Mutations in a minibinder designed against Death-on-curing protein

Target, Death-on-curing protein from Actinomycetes (possibly a single domain of it): MTEYLDRDDVLVAGAAGVGVEFRVADYGLLDAAVARPQATAFGVDAYPDLFTKAAALLQFLVRNHALVDGNKRTAWAAAWTFLYLNGVELDPDVDVDDAENFINSVVTEGDSQLSELAPELRAFSSE

Starting binder, 69 residues: MSRRERWRRQVARLRRRTPEYEPLKAEFVEAFEAGDPRYREAAEALVAELPPDIVIAELVLYRREVRRR

Here is the predicted structure of the unmutated complex.
């Protein structure tokens, strides 16, 4: 059974990941991002794979600007918290520059699809 | 090994390597629940020298446990 984050979980992840600059600008946009991994279409899970779910959460947090600052760091922290809760670990040797480049690409590439983001996110796992 | 077993090993390693980890974790959650902005300083201390993604996930889990008590 998939373990999902709620609003408070994402707030904790953002607060810890961002630090003193962490502030919510729009709780409605935050809630929309938080709910995204559980989305269904016609009664079927819209994102059945763990990495597609994590990518959906990450993409929404990066792009919808729910926070005053730290949207990218919160998106990364929340996605990996979700994955850790479901038994997927980040590679301890992850290259910080590669992670930053990935996150920046999510911001700038308007036509990125979750089918492309999910395998990129998986590549950072210790699997 | 199950996903929870792997997770618990990572947390146990953090506890062994960093004696201030448990007090800082408790400080973070207590301050966060009280709306005290000092939780941010505790968070910075926790992630400065530890794997931040593991620490952040543990903070989320720990807060959930405290809320249930």
């Amino acid at each position: 059974m998939t373990e999902y984050l709620d609003r408070d979980d994402v707030l904790v992840a953002g607060a810890a990941g961002v630090g003193v600059e962490f502030r919510v600008a729009d709780y409605g946009l935050l809630d929309a991002a938080v709910a995204r991994p559980q989305a269904t279409a016609f009664g079927v899970d819209a994102y059945p794979d763990l990495f597609t779910k994590a990518a959906a959460l990450l993409q929404f947090l990066v792009r919808n600007h729910a926070l005053v600052d730290g949207n990218k760091r919160t998106a990364w922290a929340a996605a990996w918290t979700f994955l850790y809760l479901n038994g997927v670990e980040l590679d301890p040797d992850v290259d910080v520059d590669d992670a930053e480049n990935f996150i920046n690409s999510v911001v700038t590439e308007g036509d990125s699809q979750l089918s492309e983001l999910a395998p990129e996110l998986r590549a950072f796992s210790s699997e | 090994m199950s996903r929870r077993e792997r997770w618990r090993r990572q947390v146990a390693r953090l506890r062994r390597r960093t004696p201030e980890y448990e007090p800082l974790k408790a400080e973070f959650v207590e301050a966060f629940e009280a709306g005290d902005p000092r939780y941010r300083e505790a968070a910075e201390a926790l992630v400065a020298e530890l794997p931040p993604d593991i620490v952040i996930a543990e903070l989320v889990l720990y807060r959930r446990e405290v809320r249930r008590r």

The site is a largely helical surface of the target, with small or nonpolar residues (L11, V12, A13, A15, A16, A77, T81) bordered by W76, Y84 and L85 and by the acidic E3, D8 and D9. The binder lays its fourth helix across this surface, with I56, A57, V60 and L61 on the nonpolar part and R63, R64 and R67 toward the acids. Binder helices 2 and 3 cover the stretch from target L11 to V20, and helix 1 lies near target Y84. None of these binders has been made or assayed, and all structures and binding effects are computed. Below, residues belong to the binder unless labeled as the target's.

The first variant carries V11E, at a helix 1 position with no steady target contact. Predicted affinity rises, and this variant becomes the current lead. The glutamate makes no steady contact either, but F32 now reaches target A15, P51 meets target P92, and I54 replaces D53 against target L90, while R40 loses a backbone hydrogen bond and moves away from the like-charged target R23. Any benefit is probably indirect, through how the binder sits.

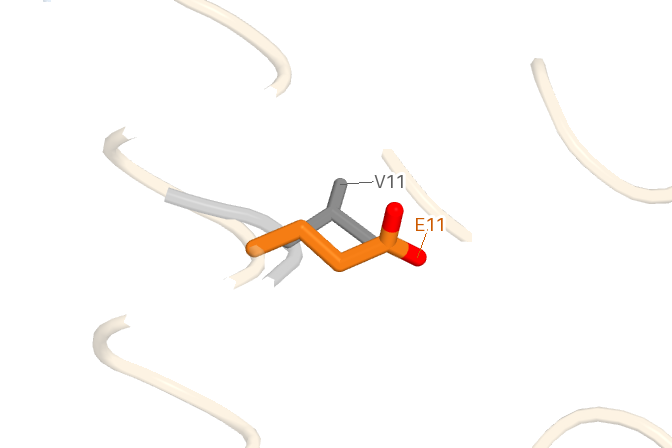
V11E, with no target residue near enough to draw; close-ups show the old side chain in gray, the new one in orange and target residues in blue. Dashes in these pictures mark polar contacts in a single prediction; only those that persist from model to model count as bonds in the text.

P51F and L59A are introduced together. P51, in the loop before helix 4, rests on target P92, and L59 grazes target V12 and A16. Predicted affinity falls sharply. The binder adopts a different pose, with F51 against target T81 and L85 and A59 out of steady contact. Losing a rigid loop residue or a supporting leucine could each unsettle helix 4.

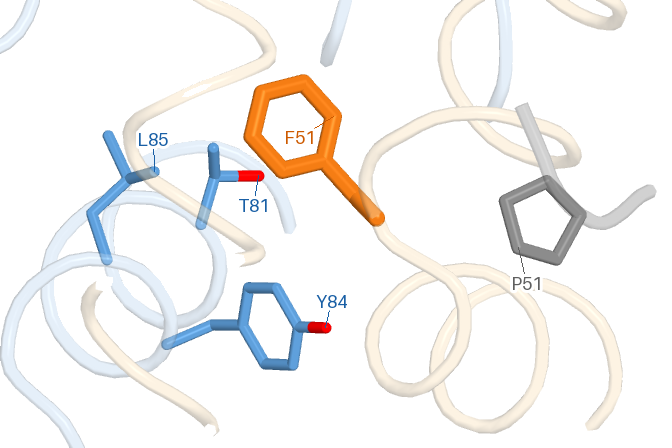
P51F with target T81, Y84 and L85, the old binder overlaid on the new pose.

F32A shortens a helix 2 residue whose ring lies across target L11, V12 and A15. The mutation is predicted to be very harmful, and no reliable binding pose emerges. A methyl group presumably cannot cover the nonpolar patch that the ring buries.

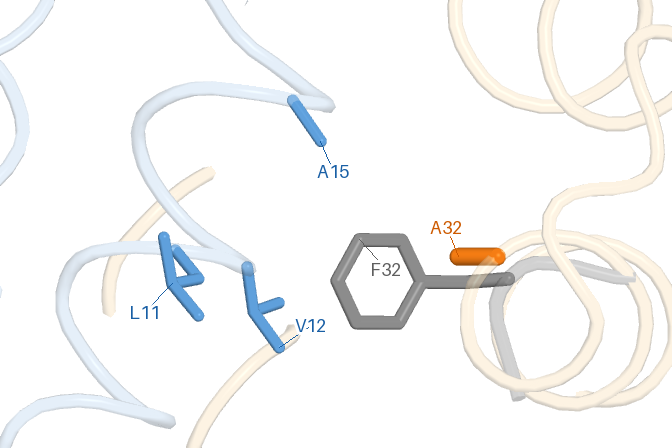
F32A overlaid on the lead's pose, with target L11, V12 and A15.

P19D alters a loop proline that has no steady contact with the target. Predicted affinity is essentially unchanged, and the current lead is retained. The aspartate also stays clear of the target, and although I54 and A57 lose some packing, the position appears tolerant in this design.

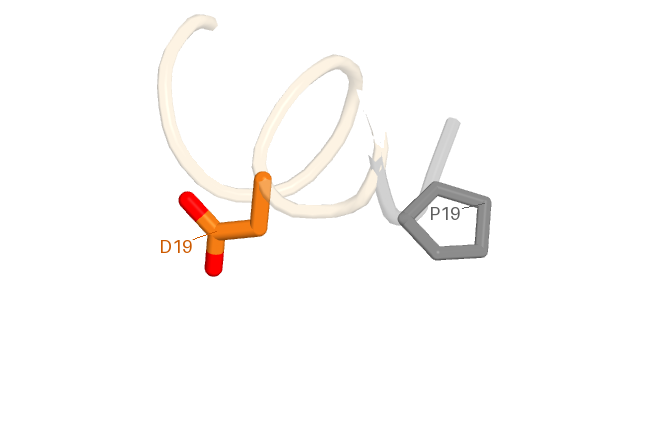
P19D, the old binder overlaid on the new pose, with no target residue close enough to show.

In helix 4, E58I replaces a glutamate that both hydrogen-bonds to target Y84 and lies against it. Predicted affinity drops steeply, and the binder cannot be placed with confidence. Isoleucine has no polar group to offer the tyrosine, which is a likely cause.

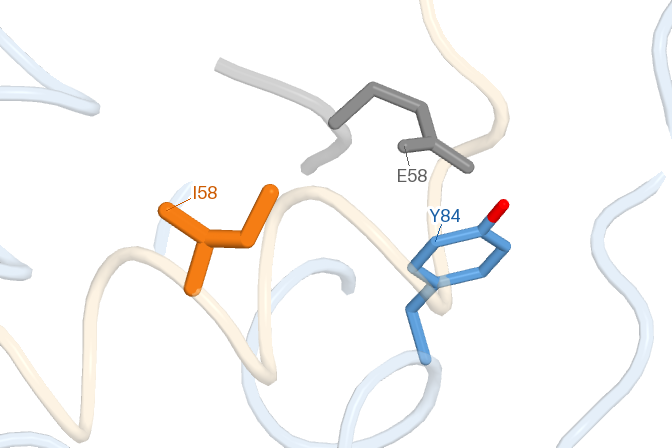
E58I overlaid on the lead's pose, with target Y84.

The next variant combines W7F and E33R. W7 contacts target Y84 and L85 and hydrogen-bonds to the backbone of that tyrosine, whereas E33 has no steady partner. The pair is predicted to be strongly harmful. Neither new residue holds a target contact. Loss of the tryptophan's interactions may contribute, but its effect cannot be separated from the charge reversal in helix 2.

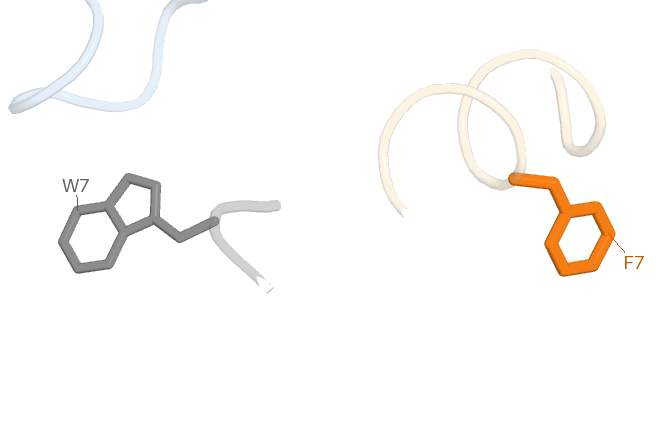
W7F, the old binder overlaid on the new pose, with no target residue within drawing range.

I56T changes a helix 4 residue seated on target A13, A16 and A77. Predicted affinity falls. Threonine touches the same alanines, but D53 loses its hydrogen bond to target W76, and P51 and I54 leave target P92 and L90. A smaller, more polar side chain probably fits this nonpolar floor less well.

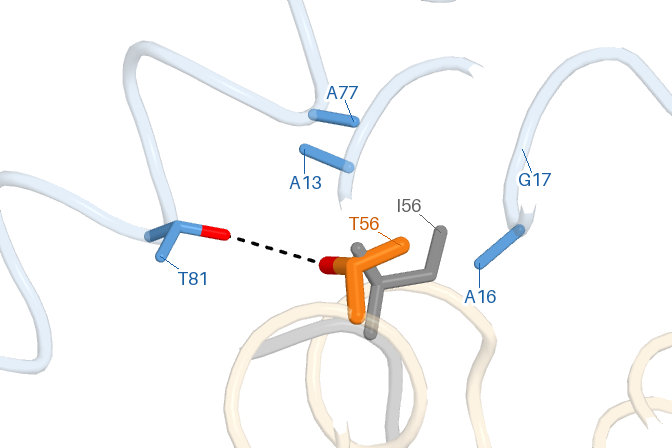
I56T among target A13, A16, G17, A77 and T81.

Y39R is paired with R63S. Y39, in helix 3, leans on target A15, and R63 forms a salt bridge with target D8. A large fall in predicted affinity follows. R39 finds no steady partner, S63 touches target V12 instead of the aspartate, and F28 loses its contact with that valine. Aromatic cover and a charge pair disappear together, so neither can be singled out.

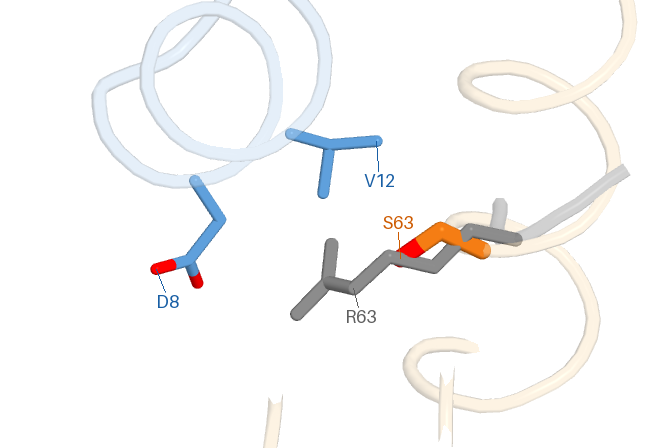
R63S beside target D8 and V12.

Another variant carries R6H and V47M. R6, in helix 1, lies against target G87 and hydrogen-bonds to its backbone, while V47, in helix 3, has no steady target contact. The combination is predicted to be helpful and becomes the current lead, with V11E retained. H6 makes no steady contact, and M47 only brushes target A16. Elsewhere in helix 1, however, R3 gains a salt bridge with target D93, W7 settles on target P92 and R15 hydrogen-bonds to target Y84. Repositioning of this helix may explain the gain, though either mutation could be responsible.

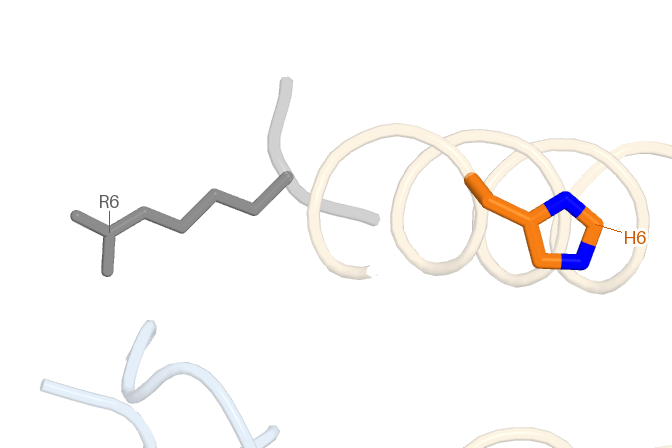
R6H, the old binder overlaid on the new pose, with no target residue near enough to appear.

F28W enlarges a helix 2 ring that sits on target V12 and A16. The mutation is predicted to be harmful. Tryptophan keeps these contacts and adds target A15, and R16 engages target Y84 and E89, but the recently gained interactions of R3, W7 and R15 are lost. The larger ring may shift the binder enough to disturb helix 1.

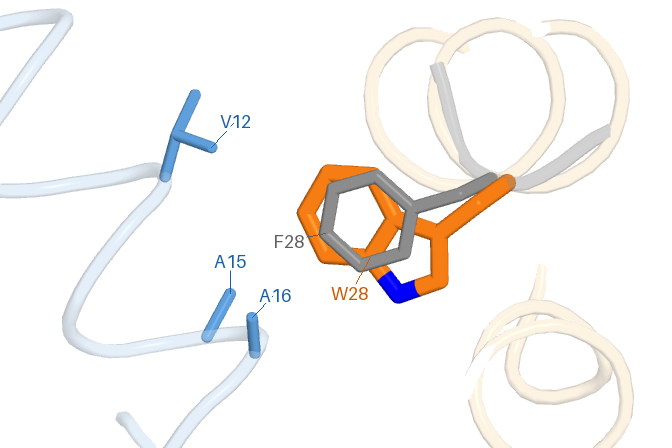
F28W against target V12, A15 and A16.

P19D returns alongside R63Q, altering the loop proline, still without steady target contact, and the arginine paired with target D8. Predicted affinity falls heavily, and no dependable pose is found. The lost salt bridge is one possible cause, but P19D has been examined alone only in an earlier lead and may behave differently here.

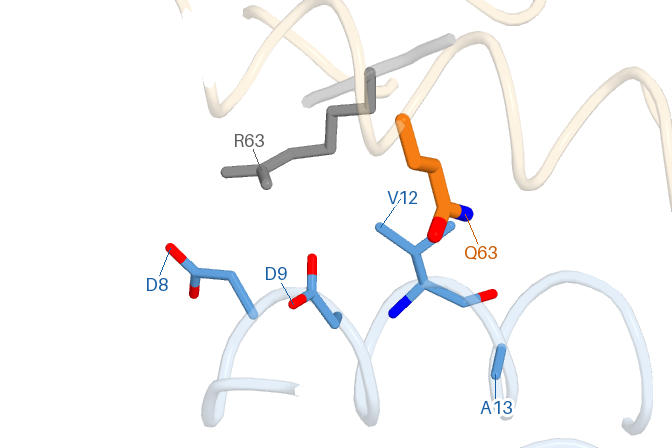
R63Q overlaid on the lead's pose, with target D8, D9, V12 and A13.

R63Q is next combined with W7Y, again replacing the partner of target D8 and also the tryptophan now resting on target P92. This pair is predicted to be harmless, though it does not displace the current lead. Y7 has no steady contact and Q63 touches target V12, while R67 moves onto target D8 and forms a salt bridge with target D6. That neighboring arginine may compensate. R63 is thus dispensable in some settings, and its removal alone does not explain the preceding result.

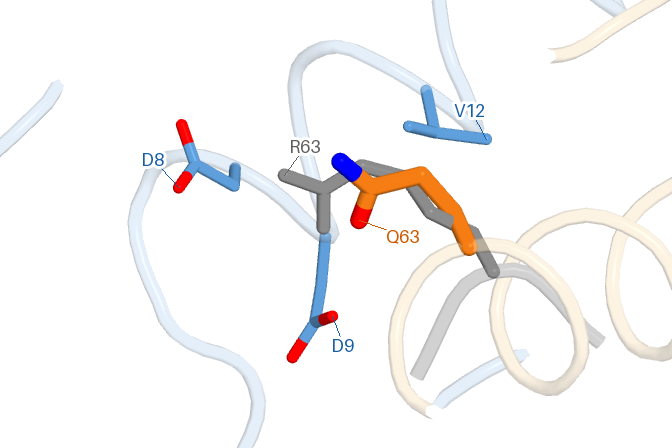
R63Q near target D8, D9 and V12.

R8K exchanges a helix 1 arginine that forms a salt bridge with target E89. There is no appreciable change in predicted affinity, and the mutation is not kept. Lysine preserves the bridge, suggesting that either positive side chain serves.

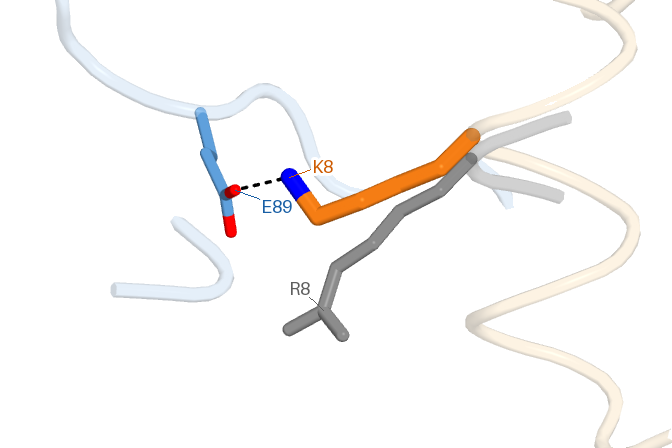
R8K with target E89.

Both I54V and E58F lie in helix 4, where I54 contacts target L90 and E58 hydrogen-bonds to target Y84. Together they are predicted to be severely harmful, leaving no credible pose. As with E58I, a nonpolar residue replaces the tyrosine's polar partner, although shortening I54 may add to the loss.

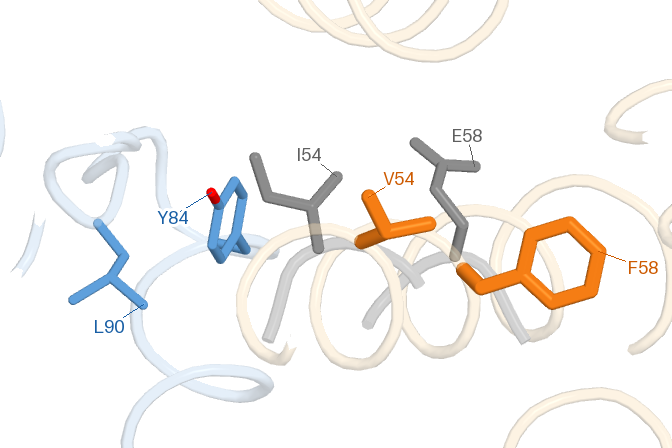
E58F and I54V with target Y84 and L90.

I56V and A57L change adjacent residues, the first seated on target A13, A16, G17 and A77, the second against target T81 and Y84. Predicted affinity declines. V56 reaches only target A13 and A16, L57 keeps the alanine's partners, and the hydrogen bonds from D53 to target W76 and R15 to target Y84 are lost. Valine may underfill its site, leucine may crowd its own, or both.

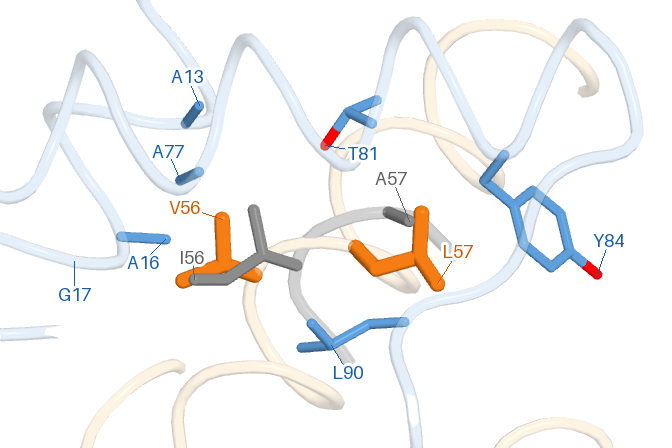
I56V and A57L with target A13, A16, G17, A77, T81, Y84 and L90.

E11I revisits position 11, where the glutamate now skims target Y84. Predicted affinity holds steady, and the current lead keeps E11. Isoleucine makes the same marginal contact, so the negative charge does not appear necessary in this design.

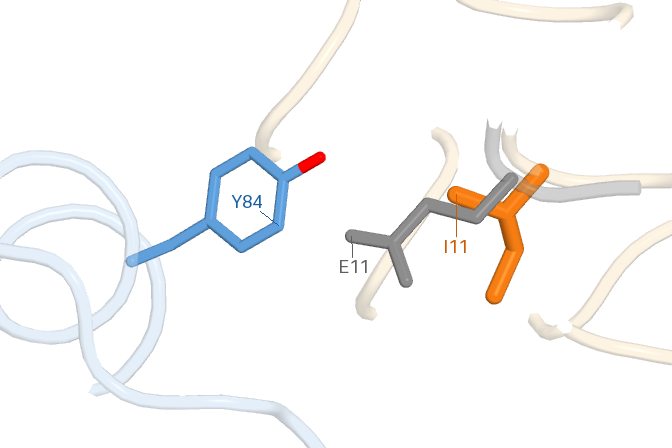
E11I near target Y84.

A43V is introduced with E58L. A43, in helix 3, sits against target A16, and E58 is the hydrogen-bond partner of target Y84. Predicted affinity is much lower, and the binder's placement becomes uncertain. The result matches the other nonpolar replacements of E58, but added bulk at position 43 could also contribute.

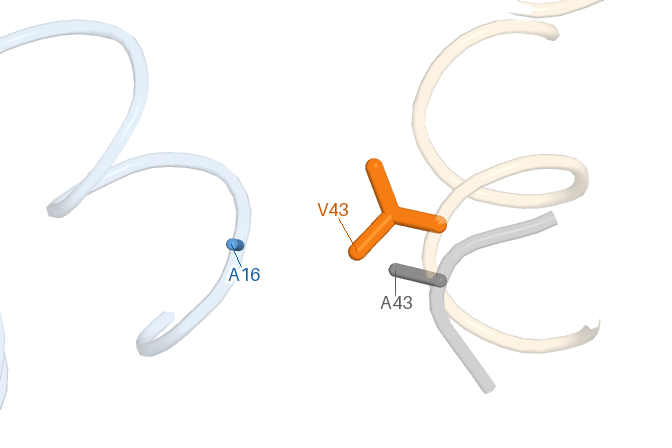
A43V beside target A16.

A43L alone enlarges the same alanine facing target A16. It is predicted to be highly harmful. Leucine still touches target A16, but F28 loses that contact, and P51 and I54 leave target P92 and L90. New salt bridges from R4 to target D91 and D93 do not make up the difference, and E11 comes near the like-charged target E89. The helices probably meet too closely here to admit a leucine.

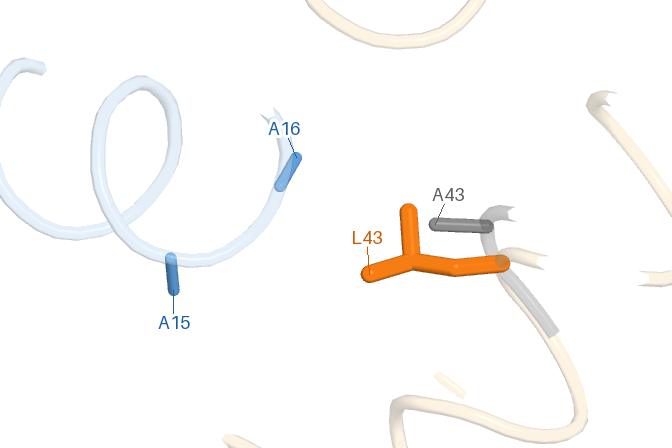
A43L with target A15 and A16.

E11V is combined with I56R, changing the glutamate at the edge of target Y84 and the isoleucine on target A13, A16, G17 and A77. Predicted affinity falls drastically, and no trustworthy pose remains. Because the starting binder has V11 and docks, the likelier cause is a long, charged arginine forced onto a nonpolar surface, although this variant does not isolate it.

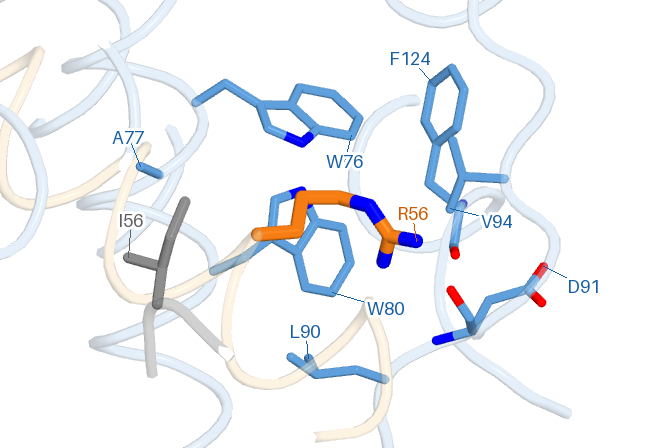
I56R overlaid on the lead's pose, with target residues including W76, A77, W80, L90 and V94.

The best design overall carries R6H, V11E and V47M. Its predicted affinity is far above that of the starting binder and its interface is confidently modeled, although none of these side chains makes a substantial target contact.

Final binder: MSRREHWRRQEARLRRRTPEYEPLKAEFVEAFEAGDPRYREAAEALMAELPPDIVIAELVLYRREVRRR

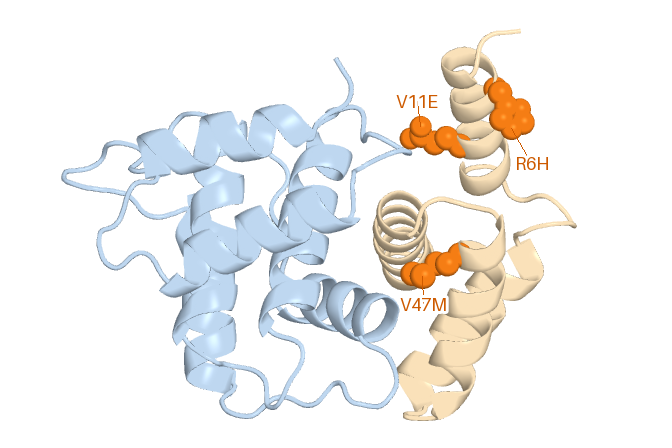
The final complex, with the target in pale blue, the binder in pale orange and side chains that differ from the start as orange spheres.

Against this target, the predictions favor closely fitted nonpolar side chains over the alanine-rich surface. These are isoleucine at 56 on target A13, A16, G17 and A77, phenylalanine at 32 on target L11, V12 and A15, phenylalanine rather than tryptophan at 28, and a small alanine at 43 facing target A16. Y39, A57, V60 and L61 complete the modeled packing, though none is varied alone.

At the rim, the predictions favor glutamate at 58 as a polar partner for target Y84, and the hydrogen bond from D53 to target W76 is missing in both docked variants that shrink I56. Positive residues meet the target's acids: R3 with D93, arginine or lysine at 8 with E89, R64 with E3 and D9, and R63 with D8, for which R67 can sometimes stand in. The changes to avoid are removing the ring at 32, adding bulk at 28 or 43, making 58 nonpolar, and placing a smaller, polar or charged side chain at 56.